Target, a GspE/PulE family protein from Klebsiella: DSDRWESLVKQPHGIILVTGPTGSGKTTTLYSTLKRLATDEVNVTTIEDPIEMIEPAFNQTQVQSVLDFGFAEGLRALMRQDPDIILVGVIRDLETAELAIQAALTGNVVFSTLHTNDSV

Starting nanobody, numbered sequentially along the chain: QVQLVETGGGLVQAGGSLRLSCATSGFDLDKTLMGWYRQAPGKERELVASIDGDDYTKYADSVKGRFTISRDNAKNTISLEMNSLKPDDTAVYYCNIYPLRYGGEPNWGQGTQVTVSS

Predicted starting complex, target first:
Amino acid sequence: DSDRWESLVKQPHGIILVTGPTGSGKTTTLYSTLKRLATDEVNVTTIEDPIEMIEPAFNQTQVQSVLDFGFAEGLRALMRQDPDIILVGVIRDLETAELAIQAALTGNVVFSTLHTNDSV
Amino acid sequence: QVQLVETGGGLVQAGGSLRLSCATSGFDLDKTLMGWYRQAPGKERELVASIDGDDYTKYADSVKGRFTISRDNAKNTISLEMNSLKPDDTAVYYCNIYPLRYGGEPNWGQGTQVTVSS
Repeated sequence: DSDRWESLVKQPHGIILVTGPTGSGKTTTLYSTLKRLATDEVNVTTIEDPIEMIEPAFNQTQVQSVLDFGFAEGLRALMRQDPDIILVGVIRDLETAELAIQAALTGNVVFSTLHTNDSV
Repeated sequence: QVQLVETGGGLVQAGGSLRLSCATSGFDLDKTLMGWYRQAPGKERELVASIDGDDYTKYADSVKGRFTISRDNAKNTISLEMNSLKPDDTAVYYCNIYPLRYGGEPNWGQGTQVTVSS
């Protein structure tokens, strides 16, 4: 229901999790939604592994395993950049989940996907 | 043009100290992940210490309490103070800067050798 989706994405904070089969268009739908929300007044930041679509309207950051820079490290760094909306590409471990919750509690809207084996 | 130049490596006795320095240019350090990494012969390169633009630090367990990473934006330098050195710290040490922005990529220095003798 698009009306319910639009209401949820306009919340001042919280966590929005997208689930579904691999190849179901989750990333494309998330990017389309986030692109509509990203304005000069709304800072959309991301941590992804890898960045699947280059989007100049977002402040995209990629996981760098060689640097030991994963989702948790990226989320921590992005929270300090005064974001409004944070996309965490996937939540797969407890540390990342706890940081996502912390981000939501401190006034951010957090979008993420769930991997079935790493549910929060 | 971006550049990273490591200095301060050398031979030191166990228990000794060294200070590594990485001269940088072409970066806004406040918007990067800065770090020191090391690679011993036959091993994979590993994190030693990292620091970000808000001075949040991370250390490998093997160096915690002995090594200190710092940065100085006015001098465009990233430093690693290494105390209580052990033979197991022997490696080539690399400086890295990763811009935390769209299109950013890790940038590596050439490395500097640290050798800790018994």

The structures and effects described here are model-based predictions, and none has been tested experimentally.

## Candidate 1

True or false: the nanobody mutations Y102Q+E105D strengthen predicted binding.

Prediction: True, binding improves. In CDR3, Q102 gives up the tyrosine's packing against target I54 but keeps the backbone hydrogen bond to target Q60. Neighboring R101 gains contacts with target N59, T61 and L78, suggesting that the loop settles better. Position 105 makes no steady contact either way, though the two effects cannot be separated. This becomes the working design.

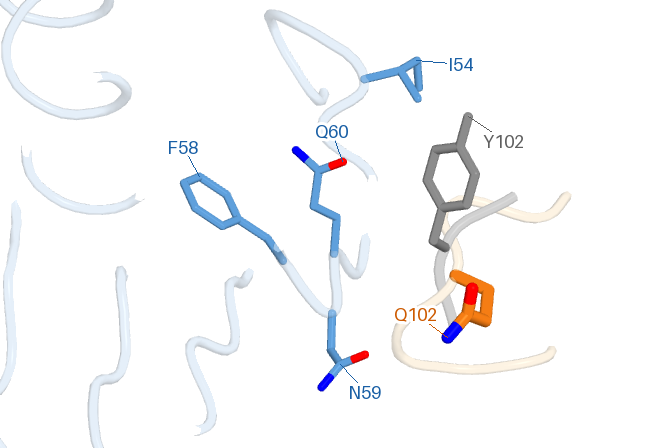
Y102Q near target I54, N59 and Q60, with the old side chain gray, the new one orange and target residues blue. Throughout, dashed lines are the polar contacts of just the one model drawn; the description keeps to bonds found in a majority of the models.

## Candidate 2

Does Y56W+L100T+G103Y retain, exceed or fall short of the working design's predicted binding?

Prediction: It falls short. W56 in CDR2 still rests against target R76. In CDR3, T100 trades target F69 for L78 and Q81, while Y103 touches Q81 and loses glycine's backbone bond to Q60. The nanobody shifts, separating its L33 from target F69 and its Y37 from target L67. Those hydrophobic losses may outweigh the new contacts.

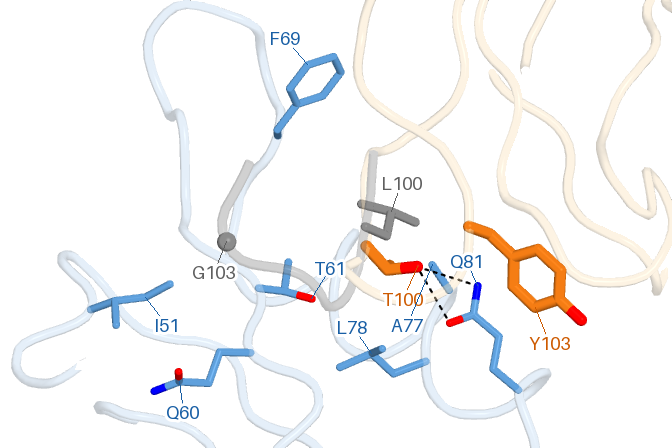
L100T+G103Y near target Q60, F69, L78 and Q81.

## Candidate 3

Should I worry that D54R might wreck binding?

Prediction: No, it seems to leave binding alone. This CDR2 charge reversal swaps a salt bridge with target R80 for one with target D82 and adds a hydrogen bond to the R80 backbone. Nanobody Y56 loses target R76, so gains and losses may cancel. The working design keeps D54.

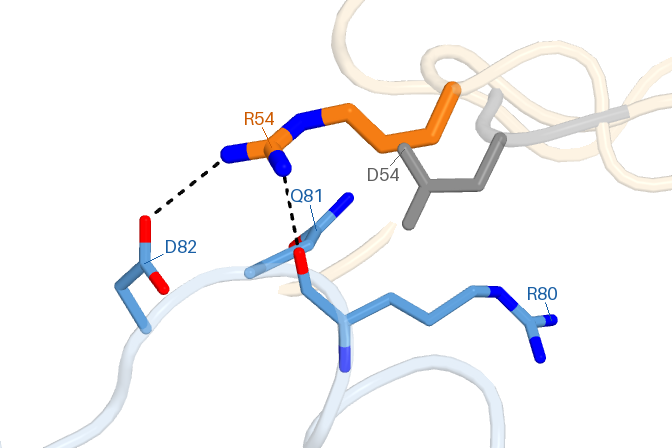
D54R beside target R80, Q81 and D82.

## Candidate 4

What does L33F do to the modelled strength of the complex?

Prediction: It strengthens it. The leucine in CDR1 touches only target F69, whereas phenylalanine also reaches E73, probably because its broad ring covers more surface. Nanobody Y98 and Q102 gain hydrogen bonds to target Q64 and Q60 respectively, although R101 loses its recent contacts. L33F joins the working design.

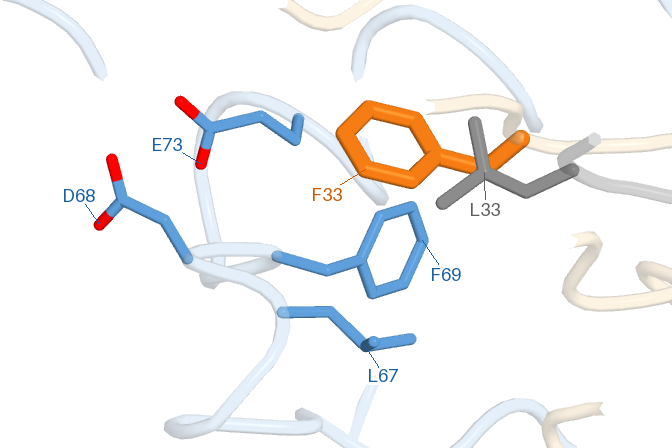
L33F beside target F69 and E73.

## Candidate 5

What is the expected binding outcome of K58H+R101H+Q102T?

Prediction: Probably much diminished binding. K58 in CDR2 forms salt bridges with target D68 and E73, but the shorter, mostly neutral histidine makes no steady contact. T102 loses glutamine's hydrogen bonds to target Q60, position 101 remains marginal, and the pose shifts. Losing two polar anchors together is a plausible cause.

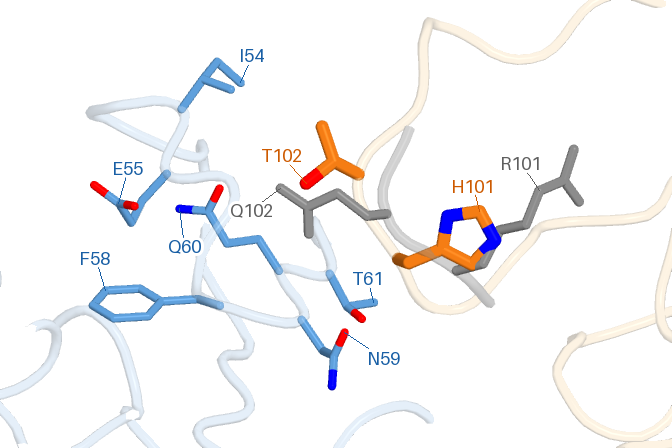
R101H+Q102T near target N59, Q60 and T61.

## Candidate 6

True or false: F33P strengthens predicted binding.

Prediction: False; binding gets far weaker. No reliable bound arrangement emerges, so new contacts cannot be described. Proline removes the aromatic ring lying against target F69 and E73, and its constrained backbone, lacking an amide hydrogen, may also distort the end of CDR1.

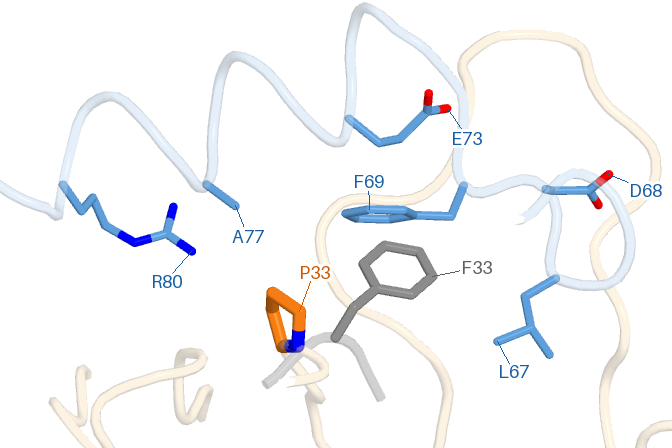
F33P with target F69, E73 and nearby residues.

## Candidate 7

Does F33T+Q102R retain, exceed or fall short of the working design's predicted binding?

Prediction: It falls far short. Again the nanobody cannot be placed with confidence. Small, polar threonine is probably a poor partner for target F69, and arginine may not reproduce glutamine's hydrogen bonds to target Q60. Either change could be responsible.

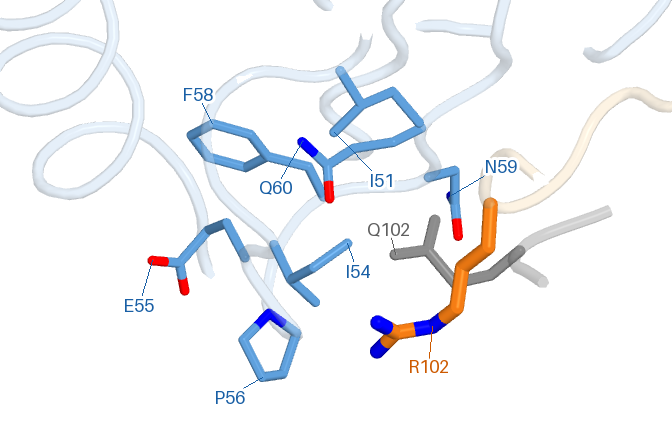
Q102R with target I54, E55, Q60 and their neighbors.

## Candidate 8

Could F33L+Q102F wreck binding?

Prediction: Yes, binding worsens sharply. L33 keeps target F69 but loses E73, reversing an earlier favorable mutation. F102, whose ring cannot form glutamine's hydrogen bonds, only grazes target N59 and Q60. New contacts from nanobody L100 to target T61 and from W108 to target V66 apparently do not compensate.

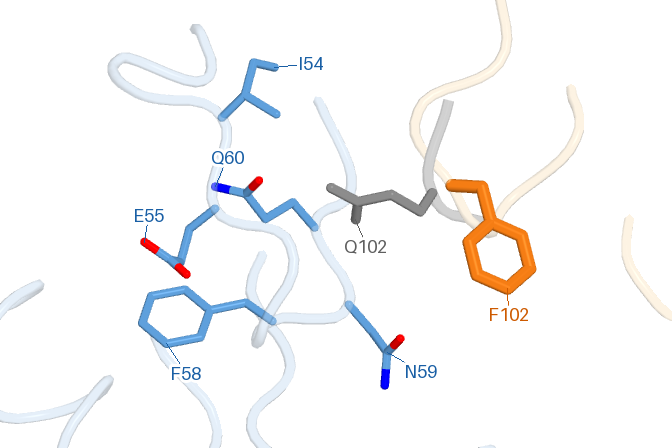
Q102F near target N59 and Q60.

## Candidate 9

What does D54E+L100N do to the modelled strength of the complex?

Prediction: It weakens it. E54 keeps the negative charge and still touches target R80, yet the salt bridge disappears. Polar N100 loses leucine's packing against target F69, suggesting that this spot prefers a hydrophobic side chain. Nanobody K58 also lets go of target D68.

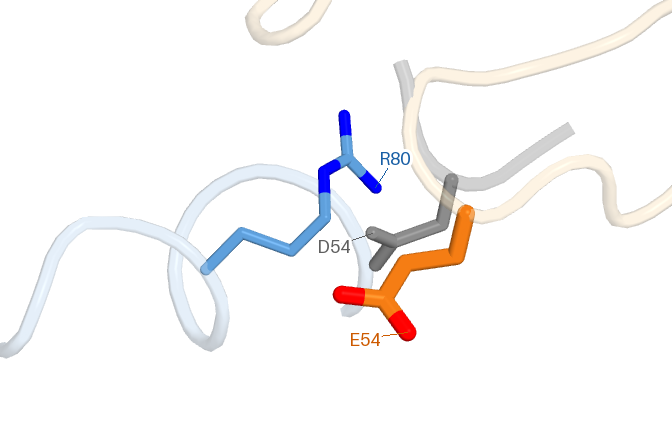
D54E beside target R80.

## Candidate 10

What is the expected binding outcome of D52F?

Prediction: Probably diminished binding. The CDR2 aspartate only brushes target R76, while phenylalanine packs against A77 and R80. However, nanobody F33 loses target E73, D54 stops packing against target R80, and K58 loses its hydrogen bond to target D68. The ring seems to win contacts by displacing its neighbors.

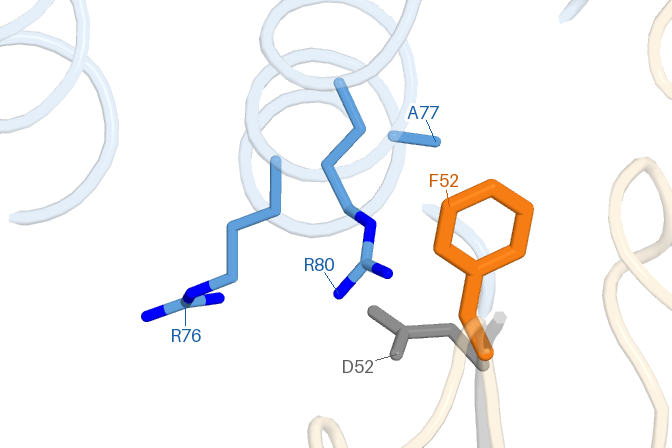
D52F beside target R76, A77 and R80.

## Candidate 11

True or false: D30M+Y98H strengthens predicted binding.

Prediction: False; binding gets weaker. Position 30 in CDR1 hardly touches target R80 either way. In CDR3, H98 preserves tyrosine's packing and its bond to the target Q62 backbone, but loses the hydrogen bond to Q64. Nanobody K58 also loses target D68. These polar losses may outweigh the contacts gained elsewhere in CDR3.

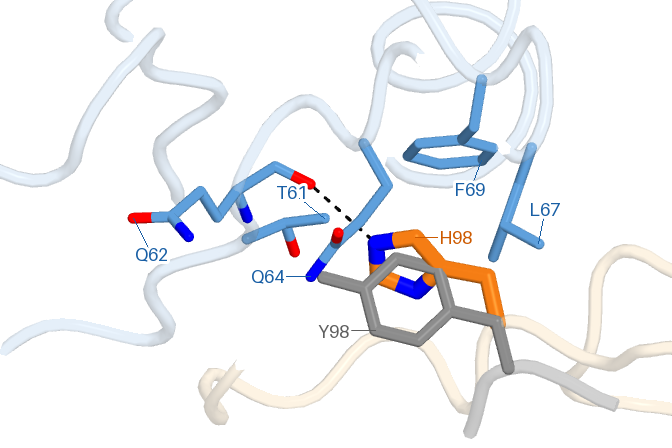
Y98H among target Q62, Q64, L67 and F69.

## Candidate 12

Does D52W+L100R+P106N retain, exceed or fall short of the working design's predicted binding?

Prediction: It falls far short. The nanobody adopts a different pose. W52 now packs against target T61, F69, A77 and L78, and R100 leaves F69 to bond along the target strand from Q60 to Q62. N106 loses proline's packing against target Q64 and L67. Extensive new contacts apparently cannot replace the original fit.

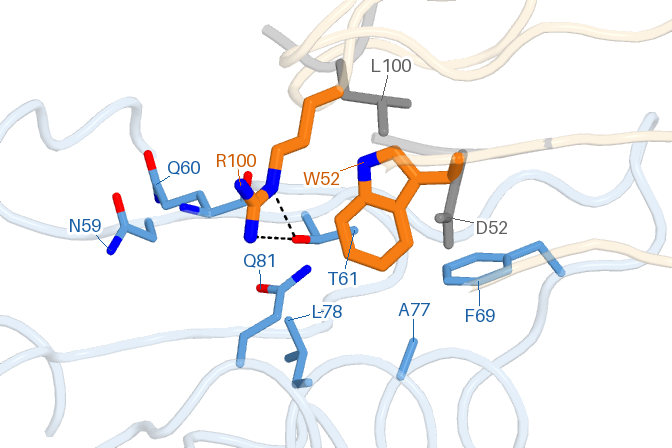
D52W+L100R near target Q60, T61, F69 and A77, with the old binder laid onto the new pose.

## Candidate 13

Is D30S+G53Y a threat to binding?

Prediction: Yes, binding worsens. Both original residues only skim target R80. S30 makes no steady contact, while Y53 in CDR2 packs against target A77 and R80 and bonds to the A77 backbone. Meanwhile, nanobody K58, Y98 and Q102 each lose a hydrogen bond. As at position 52, added bulk may unsettle the wider interface.

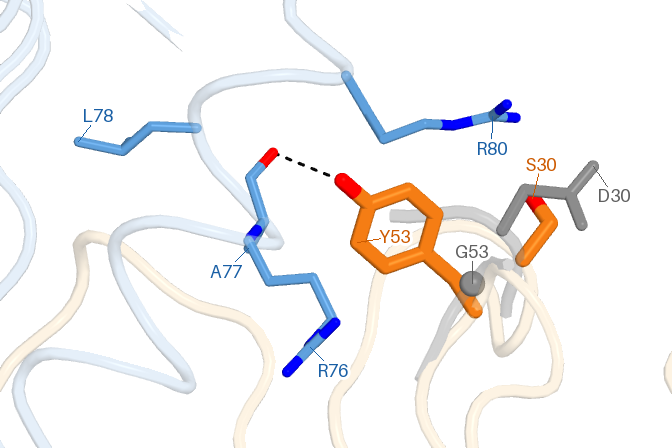
D30S+G53Y near target A77 and R80.

## Candidate 14

What does K31N+T32S+D54R do to the modelled strength of the complex?

Prediction: It strengthens it. In CDR1, N31 comes just within reach of target R80 and Q81, while position 32 stays out of contact. R54 bonds to the target R76 backbone and packs against M79 and R80. Nanobody D30 takes over the salt bridge to R80, and D52 gains target A77. D54R alone was neutral in an earlier background, so the benefit may depend on the combination. All three mutations enter the working design.

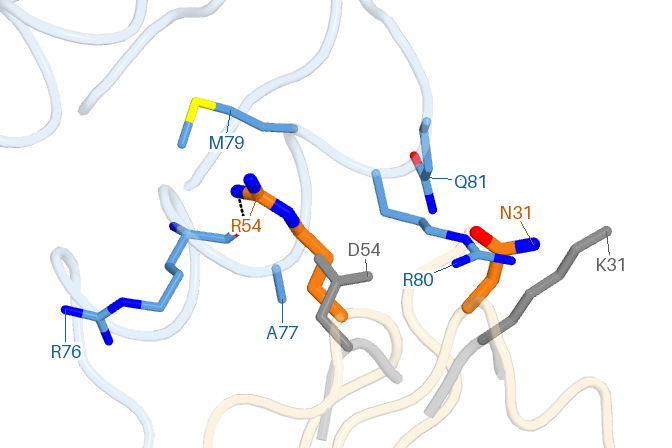
K31N+D54R near target R76, M79, R80 and Q81.

## Candidate 15

What is the expected binding outcome of N96R?

Prediction: Probably much diminished binding. Both residues, at the base of CDR3, pack against target L67, so that contact does not explain the drop. Nanobody K58 loses its bonds to target D68, and G53 its backbone bond to target R80. A long, charged side chain may fit poorly beside the hydrophobic L67.

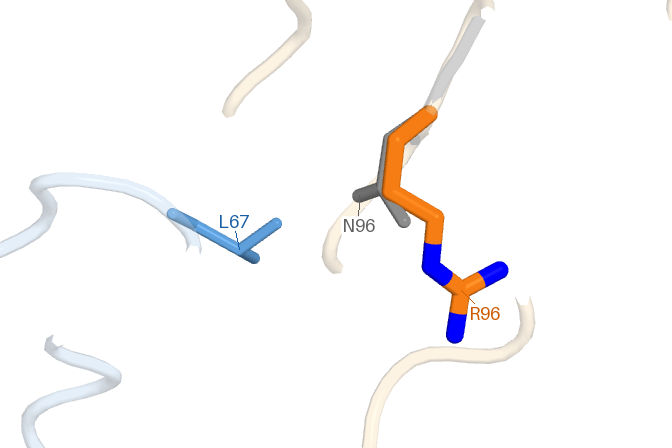
N96R beside target L67.

## Candidate 16

True or false: R54T+L100Y strengthens predicted binding.

Prediction: False; binding gets weaker. The shorter T54 keeps target R80 but loses M79 and the bond to R76. Y100 keeps target F69 and adds T61 and A77, but gives up leucine's L78 contact and backbone bond to Q81. Nanobody D52 also loses target A77. A looser hold on this helical surface may explain the decline.

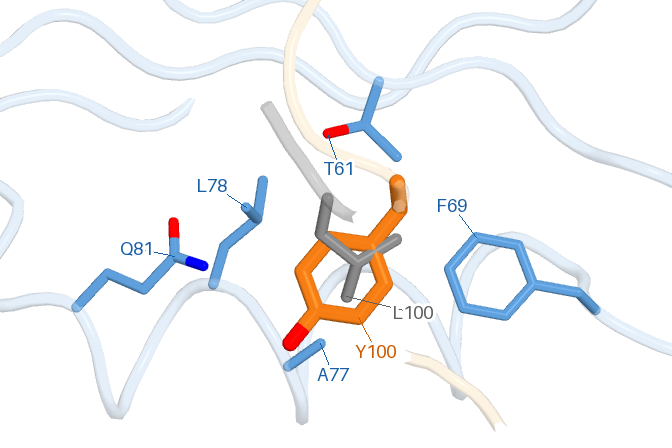
L100Y among target T61, F69, A77, L78 and Q81.

## What the target wants

The best design is candidate 14, which carries K31N+T32S+L33F+D54R+Y102Q+E105D and is predicted to bind far better than the starting nanobody.

Final sequence: QVQLVETGGGLVQAGGSLRLSCATSGFDLDNSFMGWYRQAPGKERELVASIDGRDYTKYADSVKGRFTISRDNAKNTISLEMNSLKPDDTAVYYCNIYPLRQGGDPNWGQGTQVTVSS

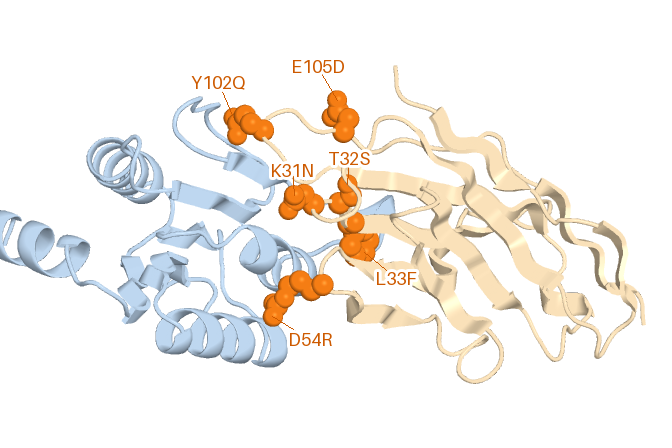
The final complex, with the target pale blue, the nanobody pale orange and side chains changed from the start as orange spheres.

The predictions favor hydrophobic cover for target F69 and L67. Aromatic F33, together with Y98 and L100, covers F69, while nanobody Y37, N96, Y98, P106 and W108 surround L67. The phenylalanine at 33 is the one gain isolated by a single mutation.

Around this core, the target appears to want precise polar partners: positive K58 for its D68 and E73, hydrogen-bonding Q102 for its Q60, and Y98 for its Q62 and Q64. Along the target's helical R76 to R80 surface, the favored arrangement combines a long R54 with a negative D30 facing R80.

The predictions argue against proline at nanobody position 33, a bulky ring at 52 and arginine at 96. Less certainly, since they were tested only in combinations, they disfavor shrinking F33, enlarging G53 and replacing K58, Y98, L100 or Q102. New contacts often fail to pay off when established ones are lost elsewhere.